# Designing a minibinder for a Streptomyces SH3 domain-containing protein

The target is an SH3 domain-containing protein from Streptomyces.

Target sequence: MNMTRTAGSSTRRHVKRTPATLALVGALFAVGATMAPSASAAVPYTDIHLTAHHNVGVYEEPTSVSWKTAPDVIAPYGYVTADCWKRGQTIDNMGNVWYHVFQEHYTNGSVQNQYGYVYGAYADGNATFHNKTIVECPW

Starting binder sequence: MRRRLSARGRRFVDRIVAYSSDPHAQERAETLLTQALKQFGGALNPRHAARLRRRLALDFGFSDAQIEDIIALFRELQ

Predicted structure:
Amino acid sequence: MNMTRTAGSSTRRHVKRTPATLALVGALFAVGATMAPSASAAVPYTDIHLTAHHNVGVYEEPTSVSWKTAPDVIAPYGYVTADCWKRGQTIDNMGNVWYHVFQEHYTNGSVQNQYGYVYGAYADGNATFHNKTIVECPW
Amino acid sequence: MRRRLSARGRRFVDRIVAYSSDPHAQERAETLLTQALKQFGGALNPRHAARLRRRLALDFGFSDAQIEDIIALFRELQ
Repeated sequence: MNMTRTAGSSTRRHVKRTPATLALVGALFAVGATMAPSASAAVPYTDIHLTAHHNVGVYEEPTSVSWKTAPDVIAPYGYVTADCWKRGQTIDNMGNVWYHVFQEHYTNGSVQNQYGYVYGAYADGNATFHNKTIVECPW
Repeated sequence: MRRRLSARGRRFVDRIVAYSSDPHAQERAETLLTQALKQFGGALNPRHAARLRRRLALDFGFSDAQIEDIIALFRELQ
């Protein structure tokens, strides 16, 4: 029957709001305990070591015309921690994939814990997206 | 702006921390405040307010009531 419509009719909308913001407390990171038990529910995330040869912006929306939420991360020594990807602005014909990040590691050893979006092609040439290490953001 | 951690700015940050269960809420709120003050230059027009609301909803998961409370505190900074 109309599976796509049914899924799109968003009984999930109410439920997704719950897991999208607070239930992804799988971001408890210290969730090594979660990994040890039998449950498989942890939302995957990964560190993305930047491969660009220029500063990579961290933006409030998946577009370079939005404001930045953290200082630029400098490739190739900086890295960010991403939990999902989202479609956004296409830059330089290099695709529309943006990584949602929640942590930034700078070359001086400092760490910031800011949410934001980095352009996937500039971050790692979309490698994390292509290898399916992280899921599409539920929002 | 870094040298201006005003009492009103502290109230904004403290309100976010009070509403949030995020262990990094303090750091995230301080950065949000500093960048919003820098980026908006003072006046919080409707477009800038919508951007701030979106950040509060998506990043902190706040309810509409919590968001409007926080927006009101930000307007007091201006």

Every structure and every effect on binding described here is a computational prediction, not a measurement.

## Helices 2 and 3 of the binder

The first variant makes the replacement Phe60Tyr in binder helix 3, where the phenylalanine has no lasting contact with the target. Our model suggests that it greatly enhances recognition, and it becomes the reference for comparison. The binder shifts, Tyr60 rests against target Tyr115, and binder Asp59 gains a hydrogen bond to target His100. The added hydroxyl may suit a partly exposed site, letting the two aromatic rings meet.

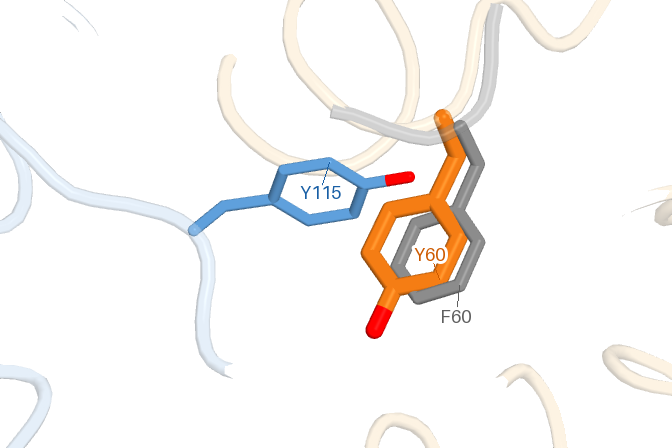
Phe60Tyr beside target Tyr115, with the old binder overlaid on the new pose; old side chains are gray, new ones orange and target residues blue. Only one of the repeated predictions is pictured each time, with dashes for its possible hydrogen bonds; the text counts only contacts that most of the models share.

Next, Gln39Trp replaces a helix 2 residue lying against target Trp67, and Phe62Tyr alters a loop residue with no stable target contact. Interaction is predicted to be strongly disfavoured. The model cannot place this binder reliably. Tryptophan may be too bulky beside Trp67, but either replacement could be responsible.

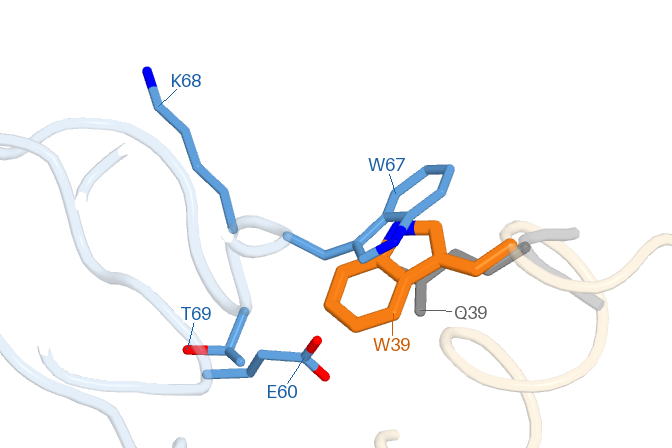
Gln39Trp overlaid on the earlier pose, near target Glu60, Trp67, Lys68 and Thr69.

Ser21Ala changes a loop residue that does not engage the target, while Thr31Asn changes one that touches and hydrogen-bonds to target Gln114. The pair presumably makes the binder superior to the reference, and both are carried forward. Asn31 keeps the Gln114 contacts and adds a hydrogen bond to the backbone of target Thr69, although binder Arg28 loses its bond to target Tyr115 as the binder moves. Ala21 makes no contact, so the longer reach of the amide is a plausible, though not isolated, cause.

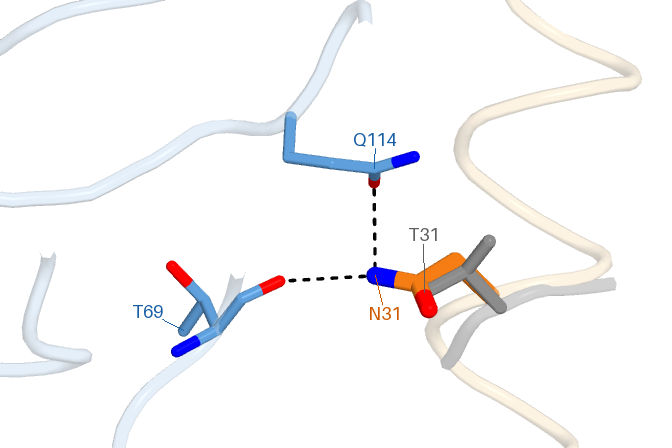
Thr31Asn with target Thr69 and Gln114.

In helix 3, Arg55Asp removes a salt bridge to target Glu60, and Leu58Tyr replaces a residue touching target Trp139. Our model suggests that together they severely hinder recognition. No dependable binding arrangement emerges. Aspartate would probably repel Glu60, and the larger ring at 58 may also fit badly.

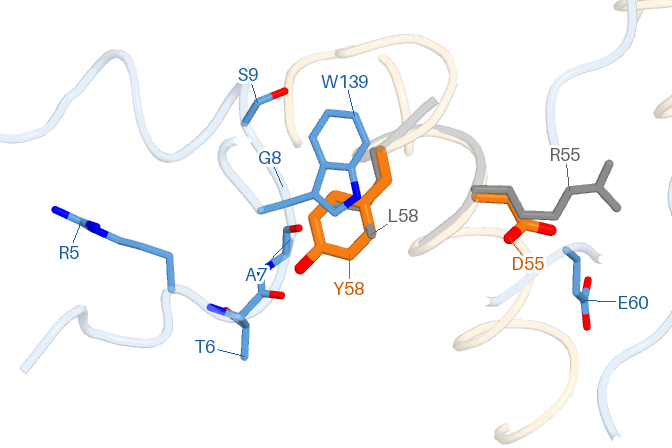
Arg55Asp and Leu58Tyr overlaid on the earlier pose, with target Glu60, Trp139 and Arg5 to Ser9.

Ala57Val enlarges a helix 3 residue that has no regular target partner. Under this variant, interaction is expected to be strongly disfavoured. The binder moves, yet Val57 finds no partner either, so its contacts do not explain the loss.

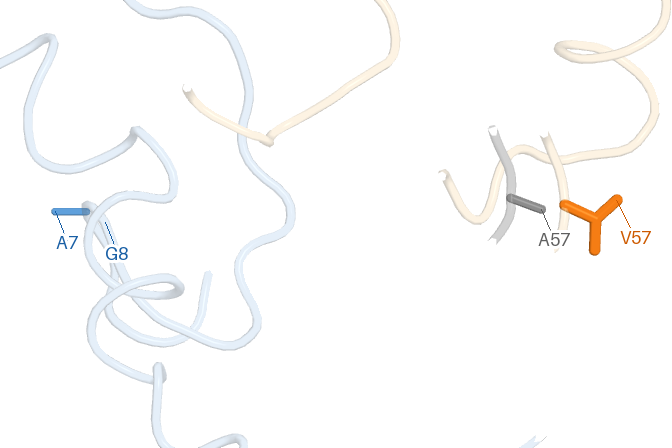
Ala57Val near target Ala7 and Gly8.

His24Thr replaces a loop residue resting on target Asn113, and Arg55Gln neutralises the salt-bridge partner of target Glu60. In terms of binding, the pair presumably leaves the binder far inferior to the reference. Its placement becomes uncertain. This is another setback involving Arg55, which hints that the charge matters, though the loss of histidine may contribute.

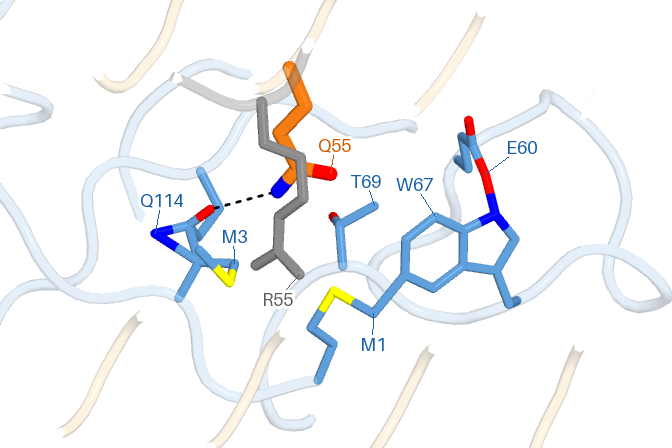
Arg55Gln with target Glu60, Trp67, Thr69 and Gln114.

Glu27Phe acts alone on a helix 2 residue that lies against target Asn113 and hydrogen-bonds to its side chain and backbone. Our model suggests that it sharply hinders recognition. No trustworthy complex results, probably because a phenyl ring cannot replace those polar bonds.

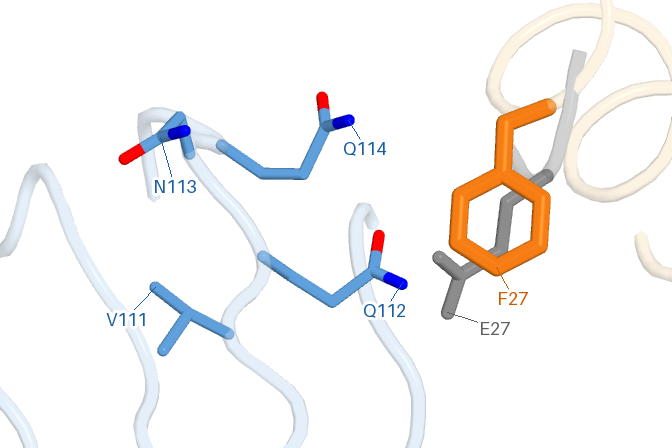
Glu27Phe beside target Val111, Gln112, Asn113 and Gln114.

## Around target Tyr115 and Trp139

The next variant combines Ser20Asp, Gln39Met, Ala57Val and Asp59Leu. Binder Ser20 and Ala57 have no persistent contacts, Gln39 touches target Trp67, and Asp59 meets target Tyr115 and hydrogen-bonds to target His100. Interaction is predicted to be favoured, and all four replacements enter the reference.

The binder now sits differently. Asp20 touches and hydrogen-bonds to target Tyr115, Met39 stays on Trp67, and Val57 reaches target Trp139. Leu59 nestles among target Glu60, Tyr115 and Tyr117, bonding to His100 through its own backbone. Leucine plausibly suits this aromatic patch and removes a negative charge near Glu60, but no single replacement can take the credit. Ala57Val was unfavourable alone, so its effect appears to depend on its surroundings.

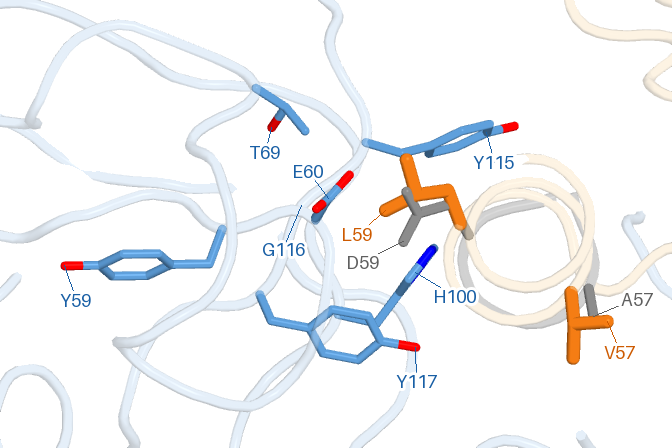
Asp59Leu and Ala57Val near target Glu60, His100, Tyr115 and Tyr117, with the old binder overlaid on the new pose.

Val57Arg then replaces that valine lying against target Trp139. It presumably leaves binding on par with the reference, which keeps valine. Arg57 also lies against Trp139, perhaps through its aliphatic stem, while a shift costs binder Glu27 its hydrogen bond to target Asn113. In this arrangement, position 57 seems to accept quite different side chains.

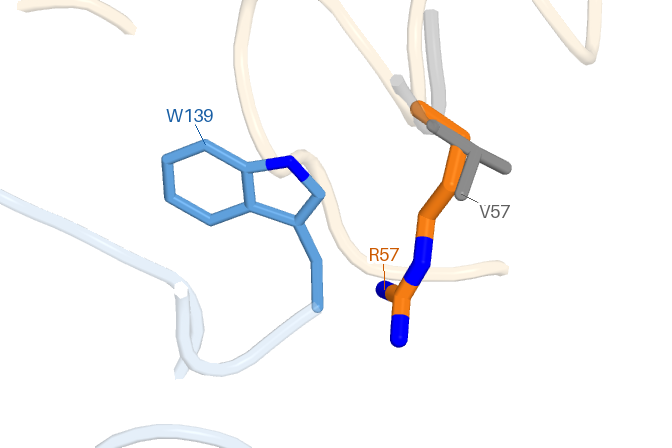
Val57Arg with target Trp139.

Asp20Ala removes the aspartate bonded to target Tyr115, and Ala21Asp puts one at the next position, which has no target partner. Our model suggests that recognition is essentially unaffected, and the reference stays. The binder adjusts, Ala20 loses contact, and Asp21 touches target Thr11 and forms a salt bridge with target Arg13. One polar interaction may simply compensate for the other.

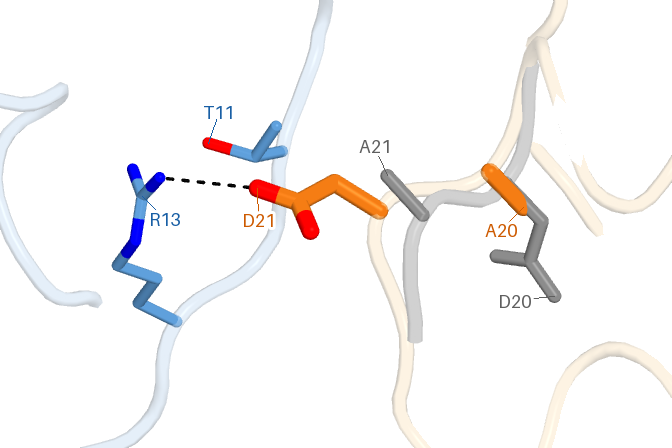
Asp20Ala and Ala21Asp near target Thr11 and Arg13, with the old binder overlaid on the new pose.

Arg54Tyr removes a salt bridge to target Glu61, while Val57Ala shortens the side chain touching target Trp139. Interaction is expected to be heavily disfavoured. The model settles on no reliable complex. Losing both charge pairing and nonpolar contact could explain this, but their shares cannot be separated.

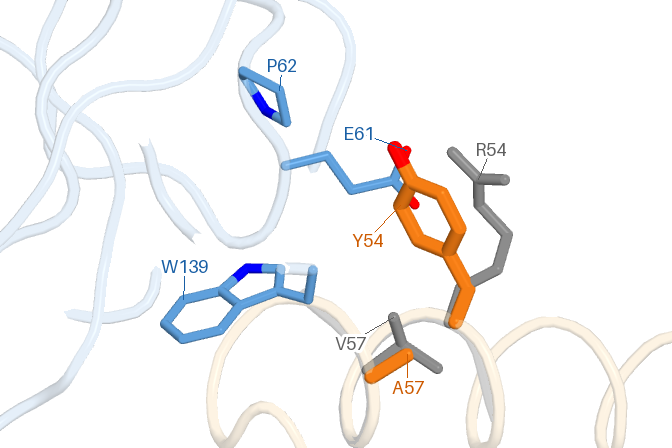
Arg54Tyr and Val57Ala overlaid on the earlier pose, with target Glu61, Pro62 and Trp139.

## From binder helix 1 into helix 2

Tyr19Phe removes a hydroxyl from a helix 1 residue without a lasting target contact. Binding is presumably on par with the reference, so Tyr19 remains. After a shift, Phe19 only grazes target Lys16, which suggests that the hydroxyl contributes little to the interface.

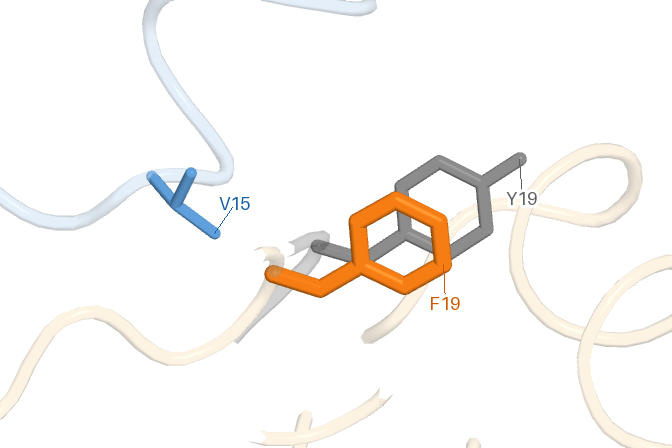
Tyr19Phe near target Val15.

Arg28Glu reverses a charge in helix 2. In the reference, this arginine hydrogen-bonds to the backbone of target Phe102 and Asn113 and once more to target Tyr115, while lying against Asn113 and Tyr115. Our model suggests that the replacement greatly hinders recognition. The binder has no well-defined placement, probably because glutamate is shorter and cannot donate hydrogen bonds to backbone carbonyls.

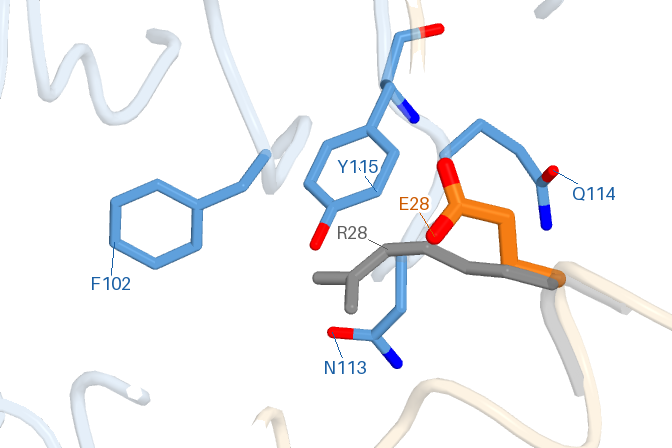
Arg28Glu overlaid on the earlier pose, with target Phe102, Asn113, Gln114 and Tyr115.

Asp22Asn neutralises a loop residue salt-bridged to target Arg5, and Glu27Ile replaces the hydrogen-bond partner of target Asn113. Interaction is predicted to be strongly disfavoured. The modelled complex is unreliable. This fits the apparent need for polarity at 27 seen with phenylalanine, although the lost charge at 22 may matter too.

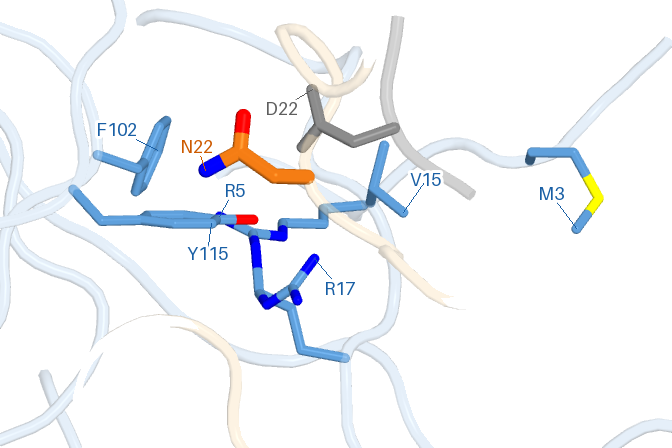
Asp22Asn overlaid on the earlier pose, near target Arg5, Arg17, Phe102 and Tyr115.

## Binder helix 3 and its neighbours

Ala21Asp and Gln66Glu, at positions that do not engage the target, come with Leu59Asn and Tyr60Phe. Binder Leu59 contacts target Glu60, His100, Tyr115 and Tyr117, and Tyr60 also rests on Tyr115. The combination presumably makes binding far inferior to the reference. No credible pose is found. Likely contributors are the smaller nonpolar surface at 59 and the reversal of the earlier gain at 60.

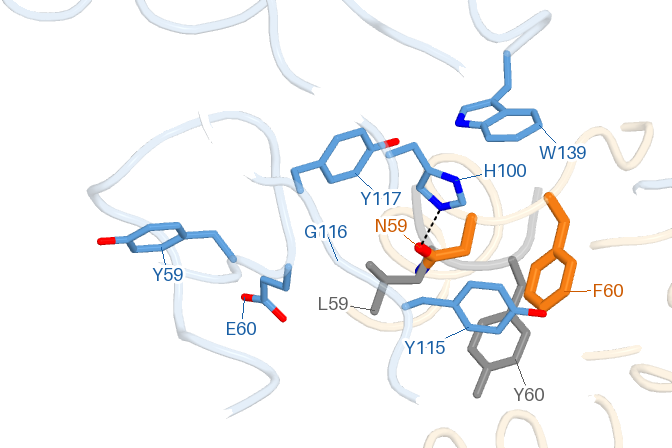
Leu59Asn and Tyr60Phe with target Glu60, His100, Tyr115 and Tyr117.

Another variant joins Asn31Val, Arg55Gln, Val57Arg and Tyr60Phe, whose original residues contact target Gln114, Glu60, Trp139 and Tyr115, respectively. Our model suggests that recognition is severely hindered. The binder cannot be positioned with confidence. Val57Arg was tolerated alone, so suspicion falls on the polar groups and charge lost at the other positions.

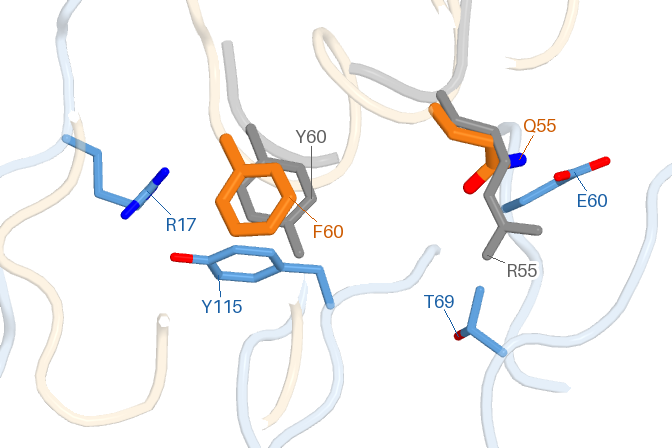
Tyr60Phe and Arg55Gln overlaid on the earlier pose, with target Arg17, Glu60, Thr69 and Tyr115.

Phe62Asp changes the loop after helix 3, at a residue with no stable target contact. Interaction is expected to be strongly disfavoured. The binder moves and Asp62 makes no contact either, so the interface offers no direct explanation. Phenylalanine may instead support the binder's own fold.

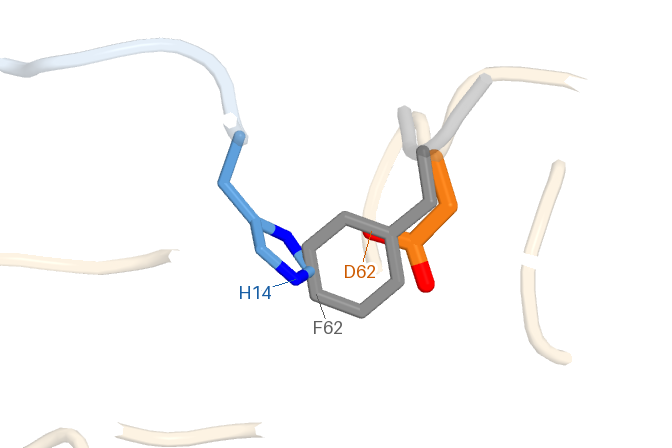
Phe62Asp near target His14, with the old binder overlaid on the new pose.

Asp22Asn and Arg54Phe remove salt bridges to target Arg5 and Glu61, in a variant that also carries Leu58Ile and Leu59Gln. Binder Leu58 touches target Glu61, Lys86 and Tyr117, with its backbone bonded to target Tyr117 and Trp139, while Leu59 occupies the neighbouring aromatic patch. The result is presumably far inferior to the reference in binding.

Many contacts survive a shift. Asn22 bonds to target Tyr115, Phe54 touches Glu61, Ile58 keeps its backbone bonds, and Gln59 bonds to the backbone of target Glu60 and Gly116. However, both salt bridges are gone, Gln59 misses Tyr117, and binder Val57 leaves Trp139. The new hydrogen bonds apparently do not make up for these losses.

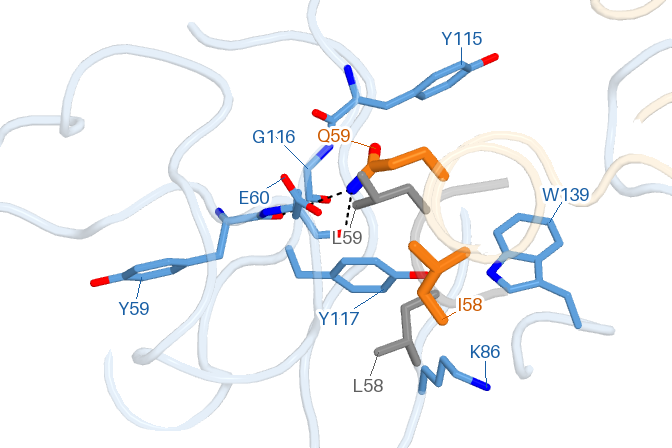
Leu58Ile and Leu59Gln with target Glu60, Lys86, Tyr115, Gly116, Tyr117 and Trp139.

Pro23Glu and Gln66Met alter positions without lasting contacts. They accompany Arg28Val, which removes the arginine bonded to target Phe102, Asn113 and Tyr115, and Tyr60Ala, which removes a ring resting on Tyr115. Our model suggests that recognition is greatly hindered. The pose is poorly determined, plausibly because Tyr115 loses both partners at once.

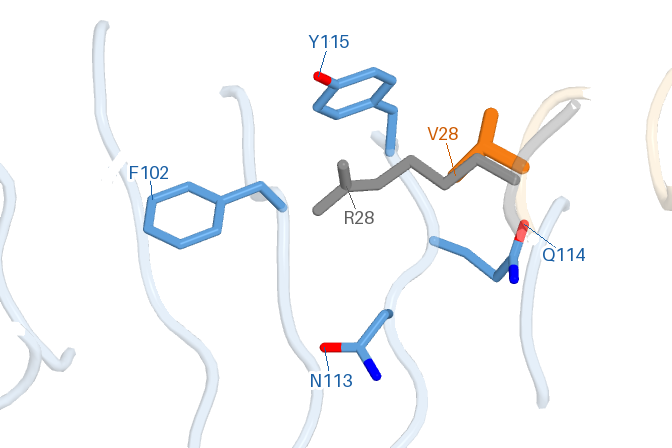
Arg28Val overlaid on the earlier pose, with target Phe102, Asn113, Gln114 and Tyr115.

## The whole interface

The best design carries Ser20Asp, Ser21Ala, Thr31Asn, Gln39Met, Ala57Val, Asp59Leu and Phe60Tyr. Its interface is modelled with confidence, and it is predicted to bind far better than the starting design.

Final binder sequence: MRRRLSARGRRFVDRIVAYDADPHAQERAENLLTQALKMFGGALNPRHAARLRRRLVLLYGFSDAQIEDIIALFRELQ

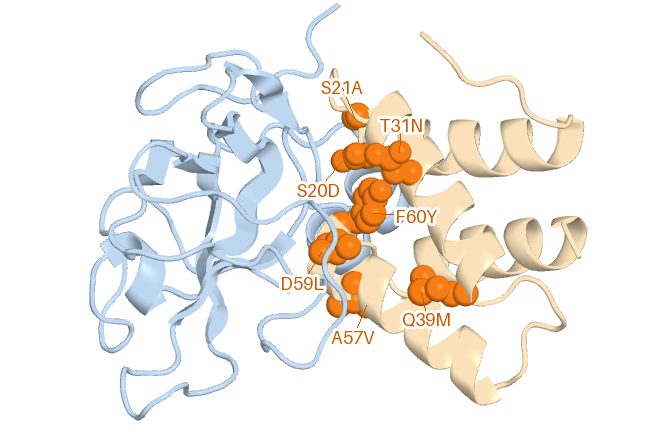
The final complex, with the target pale blue, the binder pale orange and side chains that differ from the start as orange spheres.

The predictions favour a binder that surrounds target Tyr115 and holds the polar stretch beside it. Single replacements give the clearest support: tyrosine over phenylalanine at binder position 60, arginine at 28 to donate hydrogen bonds to the target backbone, and a polar acceptor such as glutamate at 27 for target Asn113.

Combined replacements more tentatively favour binder Arg54 and Arg55 opposite target Glu61 and Glu60, Asp22 opposite target Arg5, and Asn31 beside target Gln114. They also point to leucines at 58 and 59 around target Tyr117, and a flexible side chain such as methionine at 39 against target Trp67. Position 57 accepts valine or arginine once the binder sits so that it reaches target Trp139, and positions 19 to 21 allow some variation.

The predictions argue against removing the salt bridges, making position 27 hydrophobic, reversing the charge at 28 or making 59 polar in the final arrangement. They also warn against putting a charge in place of binder Phe62, which appears to matter even without a steady hold on the target.